The target was a DUF6891 domain-containing protein from the Erythrobacter/Porphyrobacter group.

Target sequence: MEDDFDALAYYRETVSVMIAGGFFNEDDLETYIADMAFDPEGAPHANAVRDHARAAMETKRKAEAGWPAVTDWDRLARAFDALEAGGILALHNAGMSTSDAHGDAWDLINRDPKGAWRGFAFYHGQDVERAVAGDSLFIGFDAVVEGAEAKRAIGAAIVAALTAEGFAPNWNGDPETRLDVPGITWQKRTDWVRPSGPPAAVGNGLWRRLLG

Starting minibinder sequence: MTFDDLYEALYERFSSRFDDEDEPILDRILDRFIERLRARGFDADEFDDDLDELFALFKGFRFLLFRKFRRRR

Structure prediction before any mutation:
């Protein structure tokens, strides 16, 4: 029996989850769709996926008006701000995996030696996808100084910051194990006006040339 | 540099971000990124003096391509 991959259903679900996460506006979704359409497998679906994404974005934009003034995500962001105030670099939506997020974090730490960061905390894009689906948000971390005690201190600081914002994080105290935040209602408002744009080190013209 | 040189530079820079299980995805992402550069008329030597610019382009683009290729793992 051959594997029946439903490409249209996969692409529609992918853009729906991207939209629900709140990190991507219309320009960002068009970037994804344009690359999808570059392949022969994706090209026949481009208009249908674009129509789906536009409808989903309109629905989300309307839903945002009914959300609480301070959502669970806003409290998460406050916890992350508190971590940074205490010397822990705190990254939202960093990379697509734990290893990828570590790379992103160290890129930033190495560029800012005066920042005196003692560690970092993050959740990555696949963590967002699971949280959008109703699962716990997993948060990874590490310390700049090697050693289990330094890593444990970072994990403890994250638990404290999240607890101060009313979350009930789970962590077994193991510096090599991520912690999680159960029961988060993922309501992150999208920046509908300001696109995410190219990475900071890349000019807008070069980014657009790549994408076409 | 050549496009093979660009591939190798990107692989060297980013391979630690992909566990053994995900390494086939990295190869597919690199192939697609290089194919995209070629299709958009880039010359590989445009990056001779600025590998950081190449790396930044790839960082932005891999974020999307991971979602595309993971379904085939």
């Amino acid at each position: 029996m051959e594997d029946d991959f439903d490409a249209l259903a996969y692409y529609r679900e992918t853009v729906s989850v991207m939209i629900a996460g709140g990190f991507f506006n219309e320009d960002d979704l068009e970037t994804y769709i344009a690359d999808m359409a570059f392949d022969p497998e994706g090209a026949p679906h481009a208009n249908a996926v674009r129509d789906h994404a536009r409808a989903a974005m309109e629905t989300k934009r309307k839903a945002e008006a009914g959300w609480p003034a301070v959502t669970d995500w806003d409290r998460l962001a406050r916890a992350f701000d508190a971590l940074e105030a205490g010397g822990i670099l705190a990254l939202h939506n960093a990379g697509m995996s734990t290893s990828d997020a570590h790379g992103d974090a160290w890129d930033l730490i190495n560029r800012d030696p005066k920042g005196a960061w003692r560690g970092f905390a993050f959740y990555h894009g696949q963590d967002v996808e699971r949280a959008v689906a109703g699962d716990s948000l997993f948060i990874g971390f590490d310390a700049v100084v090697e050693g289990a005690e330094a890593k444990r201190a970072i994990g403890a600081a994250i638990v404290a910051a999240l607890t101060a914002e009313g979350f009930a994080p789970n962590w077994n105290g193991d510096p090599e194990t991520r912690l999680d935040v159960p029961g988060i209602t993922w309501q992150k408002r999208t920046d509908w006006v300001r696109p995410s744009g190219p990475p900071a080190a890349v000019g807008n013209g070069l980014w657009r040339r790549l994408l076409g | 540099m050549t496009f093979d040189d660009l591939y190798e530079a990107l692989y060297e820079r980013f391979s630690s971000r992909f566990d053994d299980e995900d390494e086939p995805i990295l190869d597919r992402i690199l192939d697609r990124f290089i194919e995209r550069l070629r299709a958009r008329g880039f010359d590989a030597d445009e990056f001779d003096d600025d590998l950081d610019e190449l790396f930044a382009l790839f960082k932005g683009f891999r974020f999307l391509l991971f979602r595309k290729f993971r379904r085939r793992r």

Nothing here rests on a binding measurement; every structure and every effect was computed.

The first variant combined R17Q with F42L and was predicted to bind much more weakly than the starting design, which remained the incumbent, the best design so far. In the binder's first helix, R17 had formed salt bridges with target D100, D104 and D107, while loop residue F42 had rested against target L206, R209 and L210. The variant could not be placed reliably on the target. Losing a positive charge beside an acidic patch was a plausible cause, as was shrinking a hydrophobic side chain.

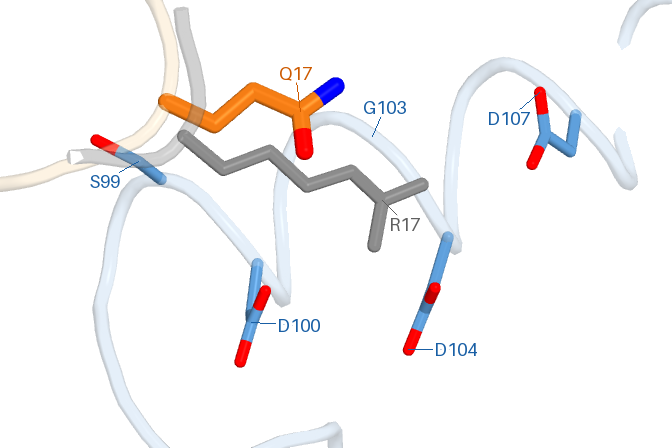
R17Q near target D100, D104 and D107, with the old side chain in gray, the new one in orange and target residues in blue. The close-ups each come from a single predicted structure, whose polar contacts are dashed; the text goes by what most predictions agree on, which may be fewer bonds.

F66L and R71V, both in the binder's fourth helix, were together computed to be highly unfavorable. F66 had touched target M96, and R71 had lain against target F5 and Y10, with a hydrogen bond to Y11 and a salt bridge to E41. No dependable model of the complex emerged. Valine is short, uncharged and poorly suited to helices, so it probably could not take over the arginine's roles.

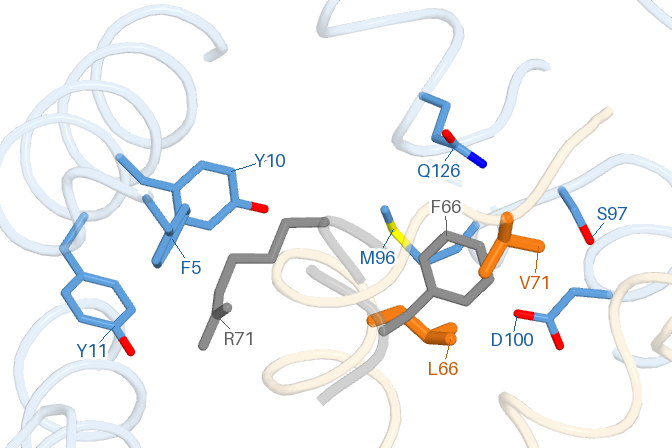
R71V and F66L, overlaid on the incumbent's pose, with target F5, Y10, Y11 and M96.

With F18D and F33I, predicted binding was far weaker, and the binder's position became uncertain. Loop residue F18 had made no lasting contact with the target, whereas F33, in the second helix, had met target L210. Removing these aromatic rings may have disturbed the binder's own packing as well as the interface.

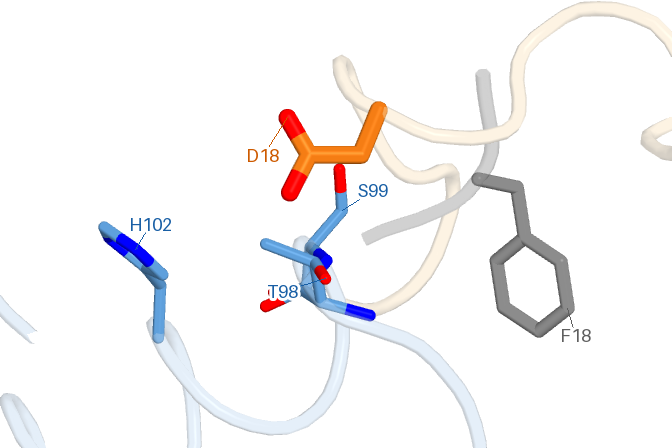
F18D, overlaid on the incumbent's pose, near target T98, S99 and H102.

The replacements R13Y and R67T were predicted to weaken binding. In the first helix, Y13 offered target D107 a hydrogen bond in place of a salt bridge. In the fourth, R67 had stretched across target T14, M18, F24 and M96 and paired with E129. Threonine kept the backbone hydrogen bond to target Y10 and added a hydrogen bond to Y32, but lost the rest. Arginine probably suited this site because it combines a long hydrocarbon stem with a charged tip.

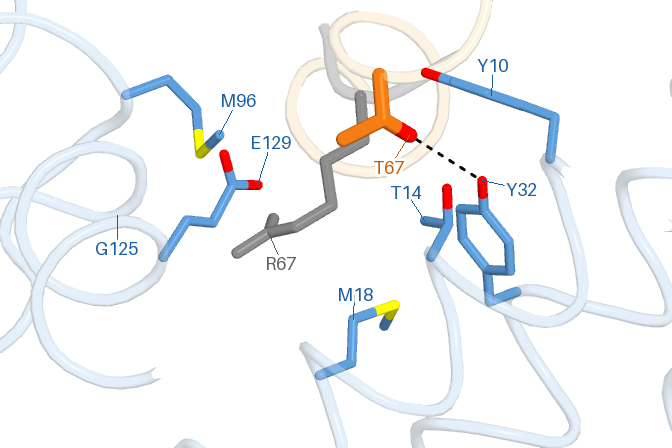
R67T among target Y10, T14, M18, Y32, M96 and E129.

A variant carrying F66L and K68T was predicted to bind more weakly. L66 preserved the contact with target M96. Nearby in the fourth helix, K68 had formed salt bridges with target D35 and D39, whereas threonine only grazed target Y11, Y32 and D35. The lost charge seemed the likelier cause, even though binder R72 now paired with target D39, but F66L was never tested alone.

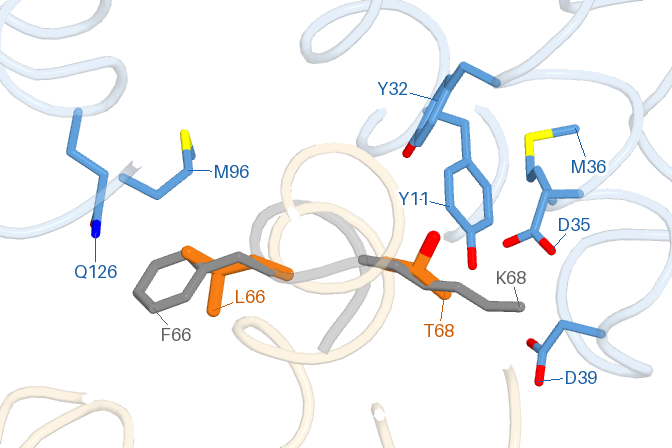
K68T and F66L with target Y11, Y32, D35, D39 and M96.

F63H and R71F, both in the fourth helix, were predicted to strengthen binding. F63 had sat against target F24, G95 and M96. Histidine, a ring that can also form hydrogen bonds, stayed against F24 and bonded to the target backbone at N93 and G95. F71 gave up the arginine's polar links to target Y11 and E41 but still lay against F5 and Y10, suggesting that a large side chain there could do without charge. Either replacement might have supplied the gain, and both passed into the new incumbent.

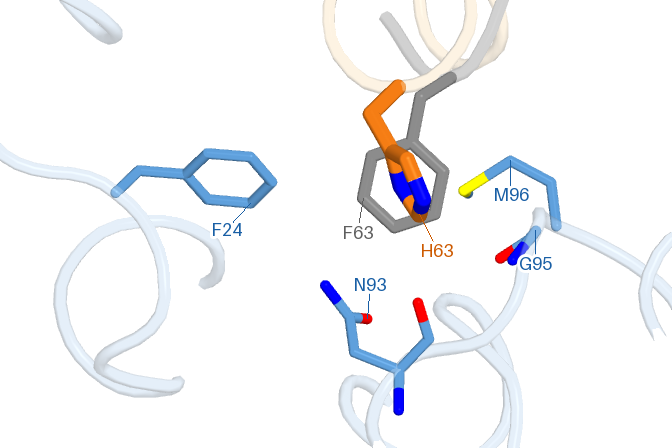
F63H beside target F24, N93, G95 and M96.

When A56V and L64K were introduced into the fourth helix, predicted binding was much weaker. V56 touched target A201 and V202, as alanine had. L64 had nestled against target F24 and T31, while lysine instead reached D28, W207 and the backbone of G197. Its new salt bridge with target D28 may not have repaid the cost of putting a charge at a hydrophobic contact. Elsewhere, binder R17 lost its pairing with target D100.

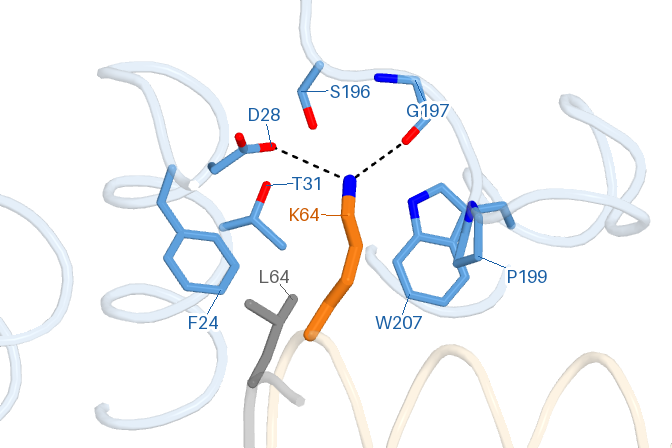
L64K with target F24, D28, T31, G197 and W207.

The pairing of L37R with F42L was computed to be strongly unfavorable and yielded no trustworthy bound arrangement. L37, in the second helix, and F42, in the following loop, had both leaned on target L210. A charge and a smaller side chain probably fitted this hydrophobic cluster poorly. F42L had now appeared in two variants with large predicted losses, although always with another suspect replacement.

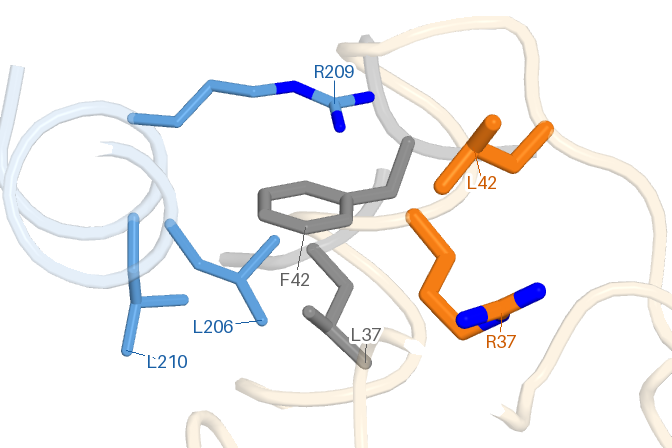
F42L and L37R, overlaid on the incumbent's pose, near target L206, R209 and L210.

The variant with R17V and L65K was predicted to bind far more weakly, and its placement on the target was unresolved. Valine could not reproduce the salt bridges from R17 to target D100, D104 and D107, which offered a likely explanation. L65, in the fourth helix, had touched target D35. A lysine there might seem complementary, but any benefit could not be discerned in this combination.

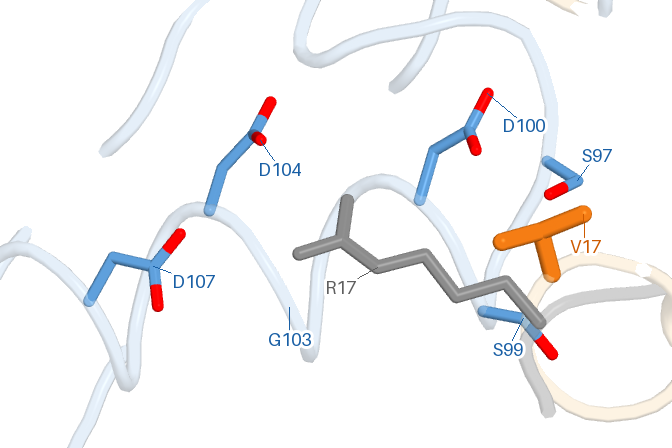
R17V beside target S99, D100, G103, D104 and D107.

S16G together with R62D was predicted to weaken binding greatly. Binder position 16 had no persistent target contact before or after, although glycine may have loosened the first helix. From the fourth helix, R62 had formed salt bridges with target D100 and D104, while aspartate made no stable contact. The acidic patch probably repelled the reversed charge.

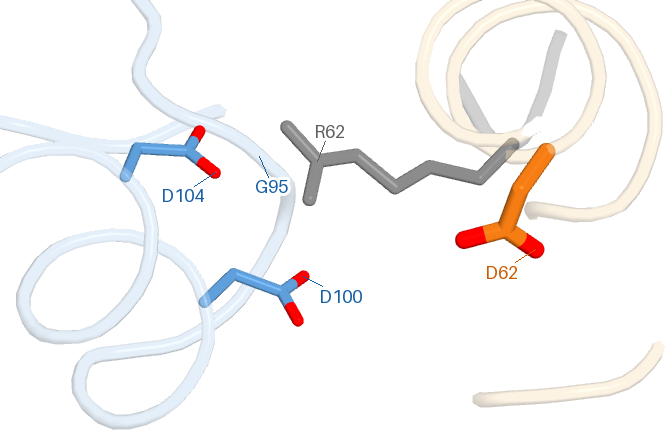
R62D with target G95, D100 and D104.

For R32Y and F61W, predicted binding was much weaker. In the second helix, R32 had paired with target D35 and lain against F38, but tyrosine merely brushed target D39. In the fourth, F61 had contacted target L210 and L211, and tryptophan retained only L210. The missing charge, an oversized ring or both may have shifted the binder, whose R62 also lost its salt bridge to target D104.

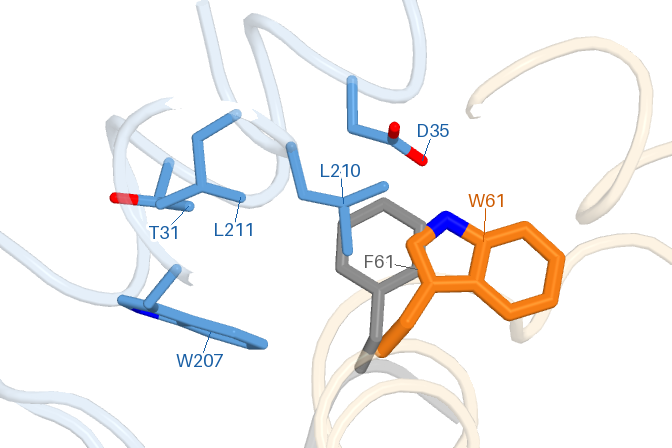
F61W near target W207, L210 and L211.

Combining R17E with F71Y was computed to be unfavorable. E17 still touched target S99, but it lost the arginine's salt bridges and brought a negative charge close to target D100, the probable source of the penalty. Y71 stayed against target F5 and Y10 and added a hydrogen bond to E41. The decline was milder than with glutamine or valine at binder position 17, but the differing partner replacements prevented a direct comparison.

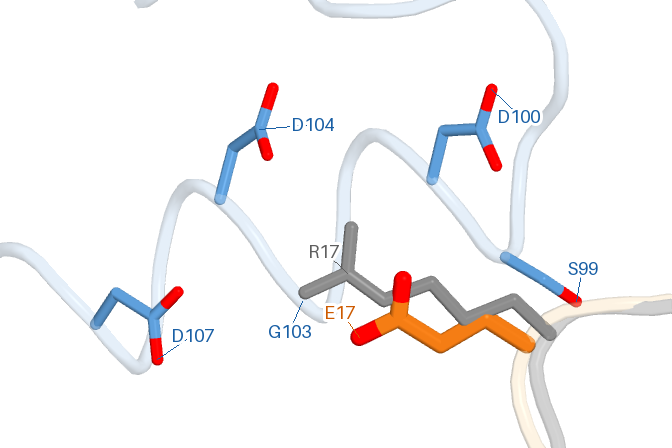
R17E with target S99, D100, D104 and D107.

A variant bearing A39E and G60D was predicted to bind more tightly. In the second helix, A39 had made no regular contact, whereas glutamate reached target F38. In the fourth, G60 had only skimmed target W207, while aspartate settled against P199 and W207, and neighboring binder F61 also gained contact with W207. Neither acid formed a salt bridge with the target, so added contact surface, or a helix steadied by removing glycine, was a plausible explanation. Binder H63 lost its hydrogen bonds to the target backbone, suggesting that they were dispensable. Both replacements joined the incumbent.

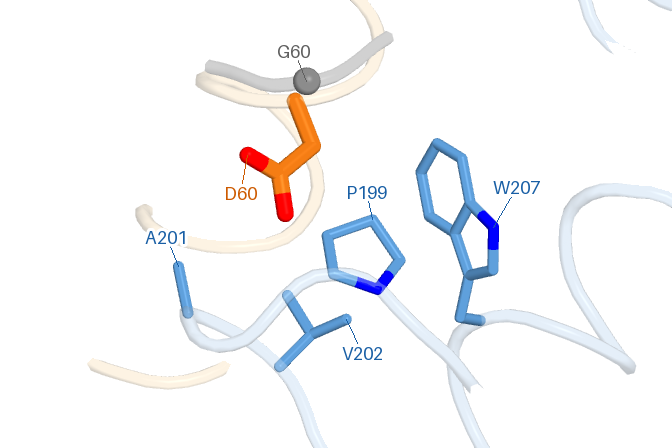
G60D beside target P199, A201, V202 and W207.

F61Y and R62K left predicted binding essentially unchanged, and the incumbent was retained. Y61 kept contact with target L211 but not W207 or L210, and K62 paired with target D100 but not D104. Meanwhile, binder L37 regained target L210, and binder H63 again bonded to the backbone of target N93. Preserving a similarly sized ring and a positive charge may have allowed these adjustments to balance the losses.

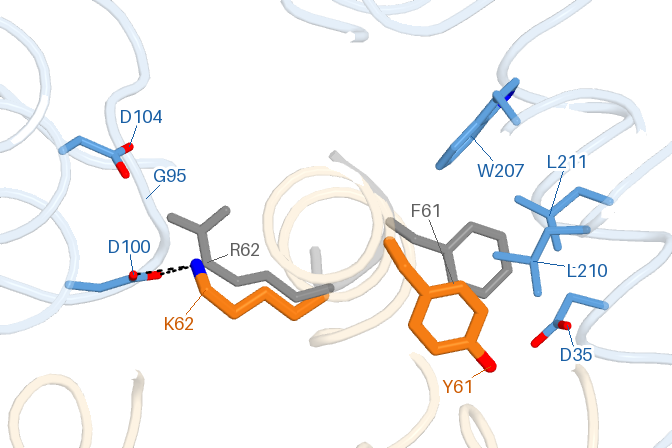
F61Y and R62K with target D100, D104, W207, L210 and L211.

The replacements D43E and H63D were predicted to weaken binding. Binder loop position 43 formed no sustained target contact with either side chain. H63 had rested on target F24 and M96, whereas aspartate gave up that packing and lay near target D100 and D104. Loss of the ring and repulsion between like charges probably both contributed.

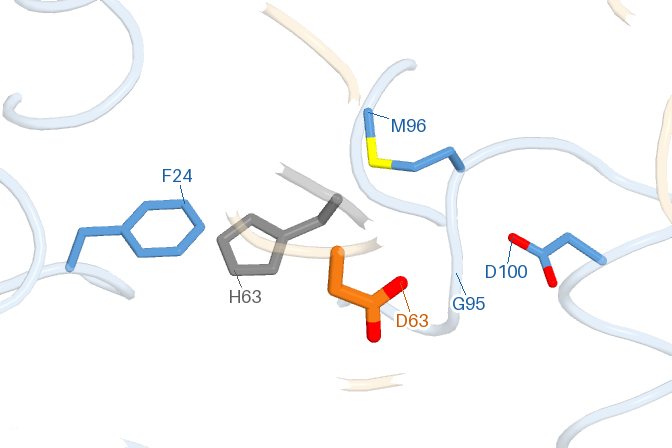
H63D among target F24, G95, M96 and D100.

With D60G and R62N, the binder was predicted to bind much more weakly, and no reliable complex was obtained. Restoring glycine removed the side chain that had met target P199 and W207, and asparagine lacked the charge that had engaged target D100 and D104. Because earlier incumbents had been modelled bound with G60, the neutralized position 62 seemed the likelier reason for so large a decline.

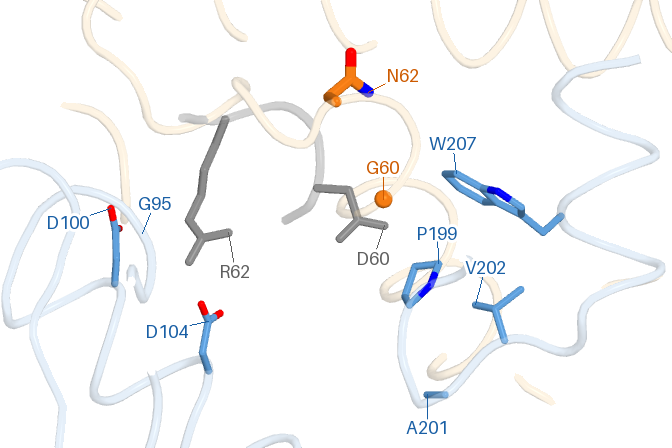
D60G and R62N with target D100, D104, P199 and W207.

The best design overall carried A39E, G60D, F63H and R71F. It was predicted to bind far more tightly than the starting design, with a confidently modelled interface.

Final sequence: MTFDDLYEALYERFSSRFDDEDEPILDRILDRFIERLRERGFDADEFDDDLDELFALFKDFRHLLFRKFRFRR

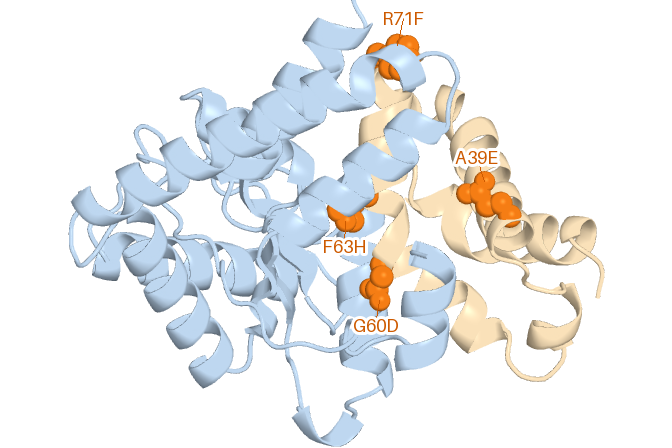
The whole final complex, with the target in pale blue, the binder in pale orange and the side chains that differ from the start as orange spheres.

Because replacements always came in pairs, the preferences at single positions remained inferences. The predictions most consistently favored positive charge facing target D100, D104 and D107, supplied by arginine at binder position 17 and arginine or lysine at 62. They also favored keeping long basic side chains at binder positions 32 and 68, near target D35, and at 67, where arginine crossed a hydrophobic surface and paired with target E129.

Alongside these charges, the predictions favored close packing: binder F71 against target F5 and Y10, binder H63 against target F24 and M96, and leucine at binder position 64. Around target L210, they favored retaining the binder's hydrophobic F33, L37 and F42, with phenylalanine or tyrosine at 61. Binder E39 and D60 extended the contact to target F38 and W207, respectively. The changes to avoid were neutralizing or reversing the charges that faced the target's aspartates, putting charge into the hydrophobic contacts at binder positions 37 and 64, and substituting short side chains at 67, 68 or 71.